# Mutations in an antibody Fv directed at the sulfurtransferase TusA

A cysteine in a surface loop marks the site studied here on TusA, a sulfurtransferase from Alphaproteobacteria. Helices on either side contribute a mix of nonpolar and charged side chains.

Target sequence: MSETADIYDLRGLNCPLPVLKAKRRLADMAVGSQLWLETTDPLAVIDIPAFCQDAGHRLVETKAVEGGHRFLIERAG

Starting Fv: VH: DVQLKQSGSSLVQPSQSLSVTCTVSGFSLTRNPVHWVRQSPGKGLEWLGVIDNQGEVYYNAAFISRLSITKDNSKSQVFFKMNSLQARDTAIYYCARILIYSPGEPYFDYWGQGTSVTVSS VL: DIQVTQTPSSLSASLGGKVTITCKTSQDIKKKVAWYQHKPGKGPRLLIHYASTLLPGIPSRFSGSGSGRDYSFSISNLEPEDIATYYCLQHRDLLTFGGGTKLEIK

The two are predicted to dock like this:
Amino acid sequence: MSETADIYDLRGLNCPLPVLKAKRRLADMAVGSQLWLETTDPLAVIDIPAFCQDAGHRLVETKAVEGGHRFLIERAG
Amino acid sequence: DVQLKQSGSSLVQPSQSLSVTCTVSGFSLTRNPVHWVRQSPGKGLEWLGVIDNQGEVYYNAAFISRLSITKDNSKSQVFFKMNSLQARDTAIYYCARILIYSPGEPYFDYWGQGTSVTVSS
Amino acid sequence: DIQVTQTPSSLSASLGGKVTITCKTSQDIKKKVAWYQHKPGKGPRLLIHYASTLLPGIPSRFSGSGSGRDYSFSISNLEPEDIATYYCLQHRDLLTFGGGTKLEIK
């Protein structure tokens, strides 16, 4: 996994905020850069992959963690 | 326990601004978003916007040009301001902690008591 | 923006009867619809989330269903305390309430 990618803490947030916040953060990042999202929303395992597909970003890794999931996303242009 | 208490009712002249303060207790603004919703005779419930745990705001597109939501985490207060009010803005304005899905919680929503706003002609 | 069309705008029904309210959306909202009851002088009360899941303490005579762009909410065995205005709320992208349905008992 990329140990240098920032972790964006989205724990405690429910739909639609995890995707809205991820979308805004990724839009301000350089193409090819990577971001970890940390979530607790049970719907994030559906919503984050769908967002990546719709926006054309690459979902590099999904990792189960205590209380939720982390998602490594690579910004595409 | 969880409470949202709003500033009182207002009579507002056309084109003036509305300011409502929502004071929360029983939860932290650094971990919980706060939403604003109004109820009007003509349109029922309308979602206006949200300020999230980190202070980012998302607005209903119909209101974005005249709406400002801010907060002071240390005072547990959220501030709602809407400019250029007209008669159609006569409504009851609510702040709310809306948590439509949250595992382990028996109730998902907490609403303020509402602030009645009348825009005179 | 996701548009929500709620029908009908008002209903009149008898005690013990059944009513059904529908919400249609401009996009597939993946069951991210909630149903609220709103009575004068009180804040809105959440009844159903994720299209069909009742909140704890909500009577089973309330029900919801649907998928995609089409969702329904029903109240069976109507009681006097059910007099209220009912709203659907989509939360797939921002939040949007339906126009509401005012329920009266005749």

All structures and effects below come from structure prediction, and no binding was measured. Antibody residues are labelled HC (heavy chain) or LC (light chain) and numbered sequentially along each chain, while unlabelled residues belong to TusA.

In the starting model, CDR-H2 faces the helix bearing L17, L20, K21 and R24, and CDR-H3 reaches N14 and P42. The light chain covers the cysteine, C15, along with P16 and L43. Each mutant is made from, and compared with, the best design so far.

1. HC Q54I/V57R/Y101V is expected to be a much weaker binder than the starting design. Originally, HC Q54 hydrogen-bonds to K21, the HC V57 backbone bonds to R24, and HC Y101 rests on P42 while its backbone bonds to N14. The mutant has no reliable pose, so its contacts are unknown. Plausible costs include a lost polar partner for K21, added positive charge near R24 and a smaller side chain at P42.

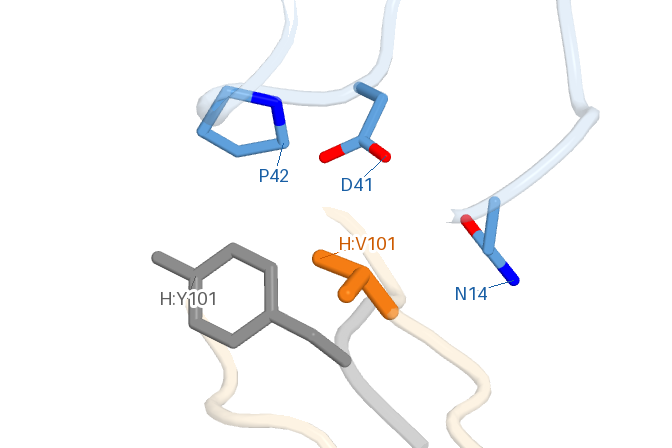
HC Y101V near N14, D41 and P42, with the old side chain gray, the new one orange and target residues blue, as in all close-ups. Dashes in these pictures mark polar contacts in a single prediction; the description keeps to bonds found in a majority of the models.

2. HC Y58F with LC K32M/R92Q is expected to be a stronger binder and becomes the best design so far. HC F58 retains the tyrosine's contacts with L17, L20, K21 and R24, so the hydroxyl seems dispensable. LC M32 gives up the lysine's salt bridge to D47 and its packing on C15 and L43, and LC 92 stays peripheral. Elsewhere, HC E56 gains a salt bridge to R24 and HC Y101 loses its backbone bond to N14. The gain cannot be assigned to one mutation.

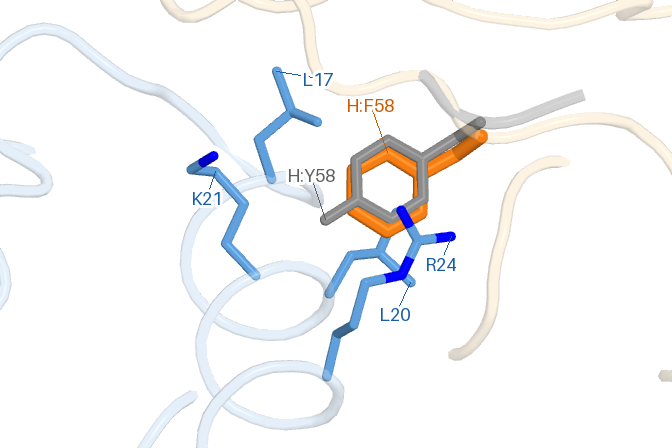
HC Y58F with L17, L20, K21 and R24.

3. With HC R31S/F58W, the design is expected to be a much stronger binder, and both mutations are kept. HC 31 only grazes G12 as either residue. HC W58 lies against the same helix face as phenylalanine, but its larger ring may cover more of L17, L20 and the aliphatic stems of K21 and R24. This is the likelier explanation, although removing the arginine may also help.

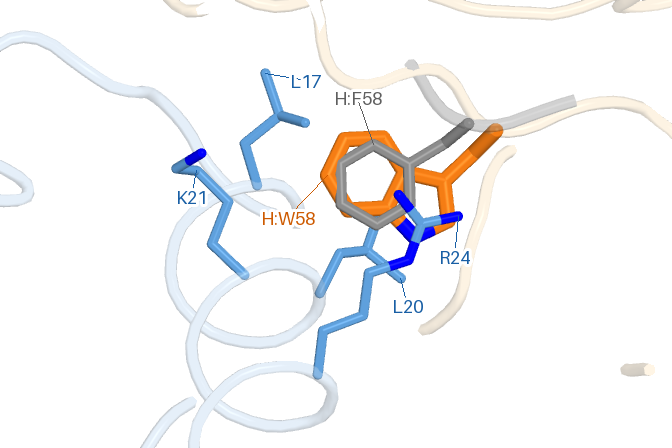
HC F58W with L17, L20, K21 and R24.

4. HC W58I with LC D93R is expected to be a much weaker binder and is discarded. Isoleucine keeps L20 but loses L17, K21 and R24. LC R93 forms a salt bridge with D54, where the aspartate only brushed P16 and L20. That bridge apparently cannot offset the lost ring, suggesting that HC 58 needs breadth as well as hydrophobicity.

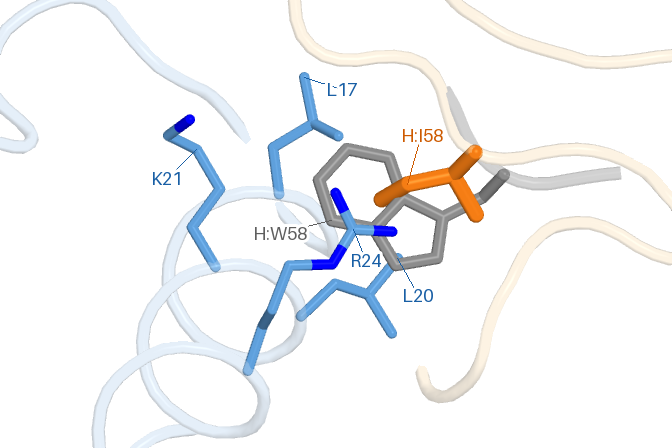
HC W58I with L17, L20, K21 and R24.

5. A much weaker binder is expected from HC E56S/I100P, which is dropped. HC E56 pairs with both K21 and R24, whereas the short, neutral serine makes no consistent contact. HC 100 remains at the edge of N14. The lost salt bridges are the evident cost, though proline could also distort CDR-H3.

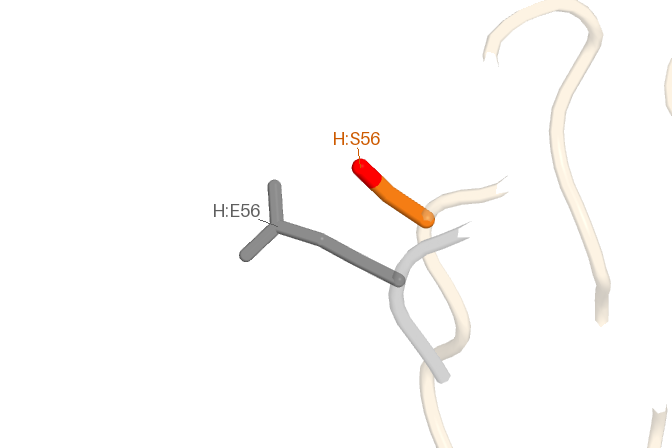
HC E56S, with the old binder superposed on the new pose and no target residue near enough to draw.

6. HC P33T/Y107N is expected to be a weaker binder and is not retained. HC P33 sits against L13, while threonine only skims L13 and L17. HC Y107 hydrogen-bonds to D41 and contacts L43, and asparagine holds neither. Either loss could contribute, and a new salt bridge from LC K30 to D54 does not appear to compensate.

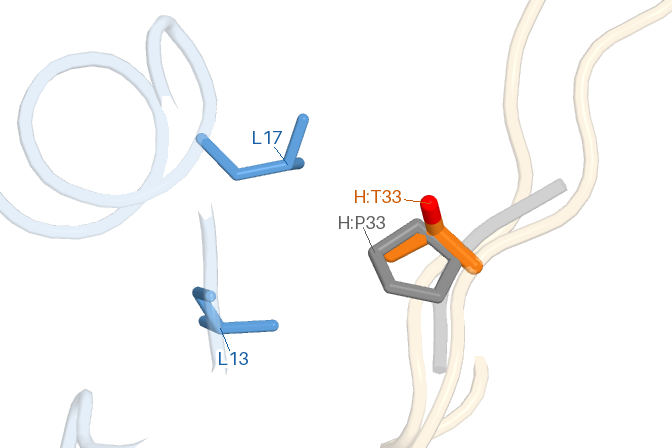
HC P33T with L13 and L17.

7. LC M32L/L94F is expected to be a comparable binder, leaving the best design so far unchanged. By this stage LC M32 contacts L43, I46 and D47, and leucine keeps these and adds C15. LC F94 meets L20 as the leucine did, and LC D93 gains a salt bridge to K23. Both positions seem to tolerate an exchange of nonpolar side chains.

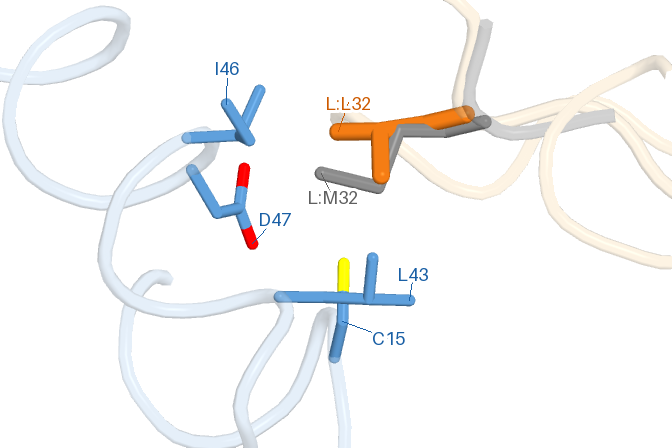
LC M32L with C15, L43, I46 and D47.

8. HC E56Y/V57W/W58Q is expected to be a much weaker binder and is set aside. The HC 56 salt bridges, the HC 57 backbone bond and the broad HC 58 packing all give way to glancing contacts. The pose shifts, and HC D52 no longer packs against K21, nor LC L94 against L20. Aromatic rings at the neighbouring positions do not seem to replace the one at HC 58.

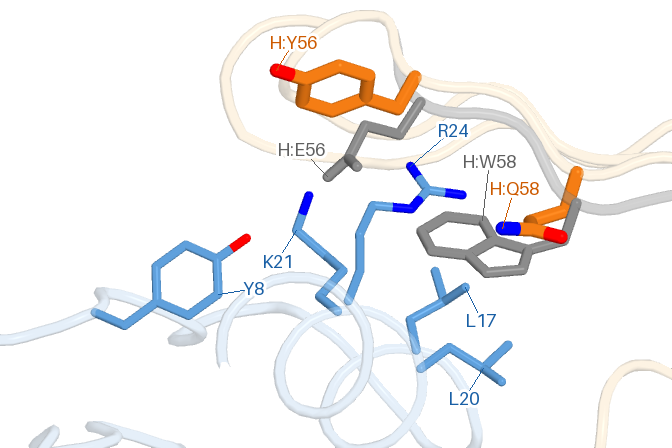
HC W58Q and E56Y with Y8, L17, L20, K21 and R24.

9. For HC N53E with LC Y50F, a much weaker binder is expected, and neither mutation is kept. HC E53 presses against L13, where asparagine lightly touched L13 and K21. LC F50 preserves the tyrosine's packing on L43 and I46. These contacts do not explain the drop, although placing a carboxylate against a leucine may carry a desolvation cost.

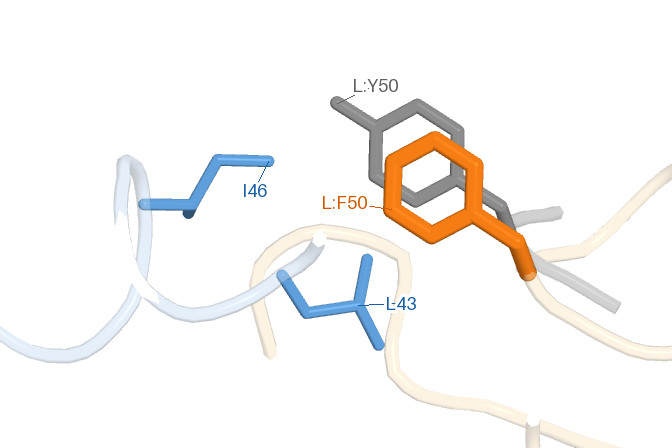
LC Y50F with L43 and I46.

10. HC I100Y with LC Q92R is expected to be a stronger binder and takes over as the best design so far. HC 100 remains marginal to N14. LC Q92 only brushed P16, D47 and A50, but the restored arginine forms a salt bridge with D54, which it did not do in the starting model. LC H91 also gains a hydrogen bond to the C15 backbone. These polar contacts plausibly explain the gain, though neither mutation is tested alone.

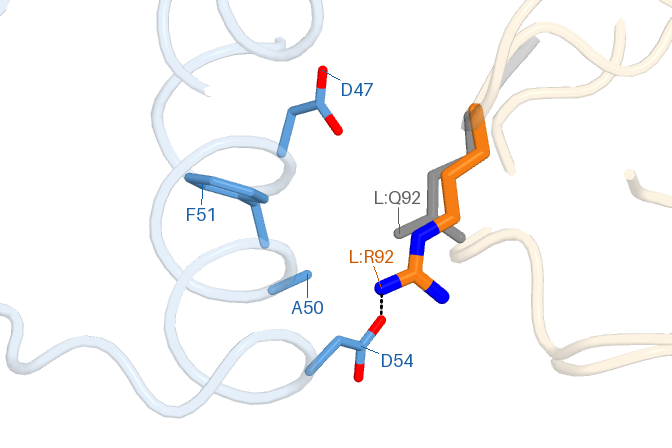
LC Q92R with D47, A50, F51 and D54.

11. LC H91Y/L95P is expected to be about as strong a binder and is not adopted. Tyrosine loses the histidine's bond to the C15 backbone but stays against C15 and reaches L43. LC P95 contacts P16 as leucine did. The added packing may balance the lost hydrogen bond.

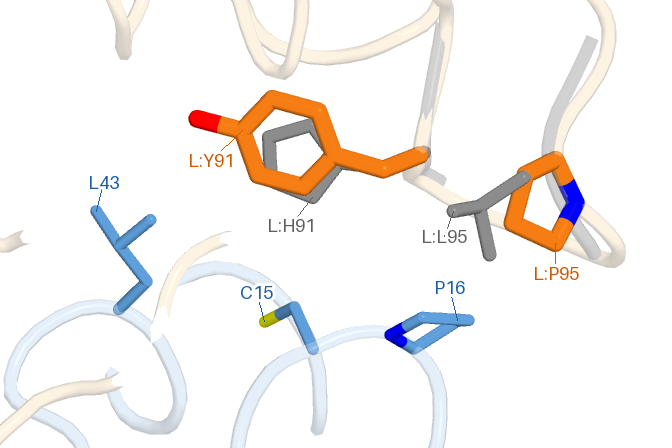
LC H91Y and L95P with C15, P16 and L43.

12. HC D52Y/E56Y with LC H91F is expected to be a much weaker binder and is discarded. The mutations remove the carboxylates that pair with K21 and R24, along with the histidine that bonds to C15, and no dependable pose results. Since mutant 11 tolerates a similar ring at LC 91, the HC mutations are the likelier cause.

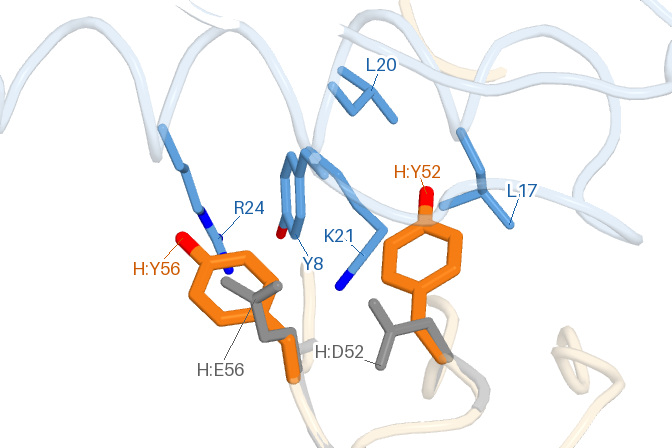
HC D52Y and E56Y, superposed on the earlier design's pose, with Y8, L17, L20, K21 and R24.

13. A weaker binder is expected from HC Y101N with LC H91M/D93Y, so it is not kept. HC N101 still meets P42 but loses the backbone bond to N14. LC M91 lacks the histidine's hydrogen bond and only skims C15 and P16. LC Y93, replacing a peripheral aspartate, hydrogen-bonds to D54, which seemingly does not make up for the looser hold on the cysteine loop.

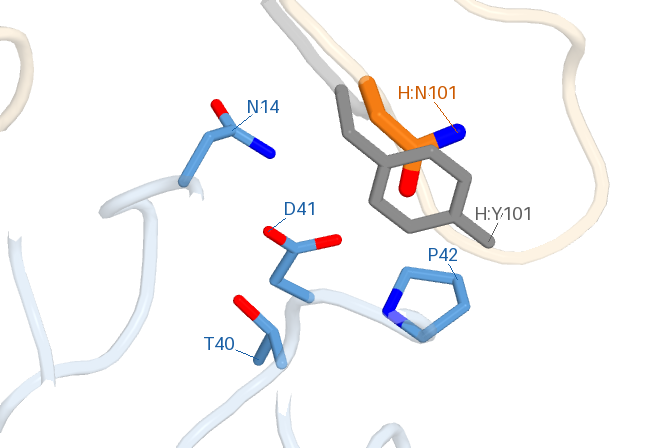
HC Y101N with N14, T40, D41 and P42.

14. HC D52Y/Y100L is expected to be a much weaker binder and is dropped. HC D52 lies against K21 and forms a salt bridge with it, while HC Y100 only grazes N14. As with mutant 12, which shares HC D52Y, the model finds no reliable pose. This points to the lost charge or added bulk at HC 52, without isolating either.

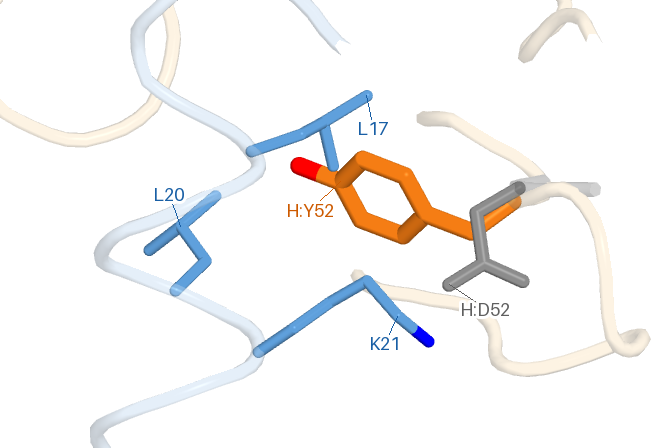
HC D52Y, superposed on the earlier design's pose, with L17, L20 and K21.

15. HC Y100S/Y107D is expected to be a similar binder and is not carried forward. HC S100 remains marginal to N14, and HC D107 loses the tyrosine's hydrogen bond and packing with D41. HC Y101 gains packing on N14 and L43, perhaps compensating, while HC V50 leaves L17. Neither replaced tyrosine appears essential, which tentatively implicates HC P33T in mutant 6 and LC Q92R in mutant 10.

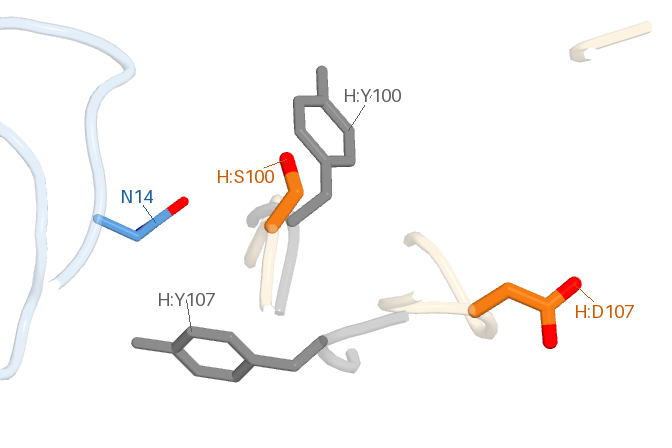
HC Y107D and Y100S near N14, with the old binder superposed on the new pose.

The best design overall is mutant 10, which differs from the start by HC R31S/Y58W/I100Y and LC K32M. It has a confidently modelled interface and is expected to be a much stronger binder than the starting Fv.

Final Fv: VH: DVQLKQSGSSLVQPSQSLSVTCTVSGFSLTSNPVHWVRQSPGKGLEWLGVIDNQGEVWYNAAFISRLSITKDNSKSQVFFKMNSLQARDTAIYYCARILYYSPGEPYFDYWGQGTSVTVSS VL: DIQVTQTPSSLSASLGGKVTITCKTSQDIKKMVAWYQHKPGKGPRLLIHYASTLLPGIPSRFSGSGSGRDYSFSISNLEPEDIATYYCLQHRDLLTFGGGTKLEIK

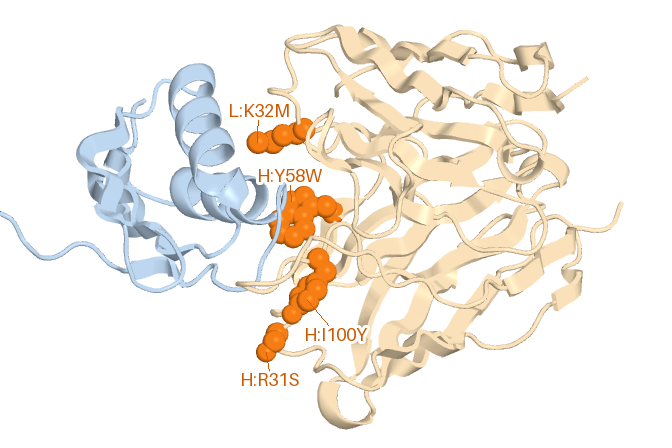
The final complex, with TusA pale blue, the Fv pale orange and side chains that differ from the start as orange spheres.

The predictions favor a broad aromatic side chain at HC 58, with tryptophan the best of those tried, lying across L17, L20, K21 and R24. Beside it, they favor carboxylates at HC 52 and 56 to pair with the basic residues of that helix. Around the cysteine loop, they favor proline at HC 33 against L13, tyrosine at HC 101 against P42, and histidine or tyrosine at LC 91 against C15. Nonpolar side chains suit LC 32, 94 and 95, and arginine at LC 92 can reach D54. HC 100 and 107 appear more permissive.

Because mutations were made in groups, these assignments remain inferences. The predictions most consistently disfavor removing the HC 58 ring or either CDR-H2 carboxylate, and they also caution against combining HC N53E with LC Y50F.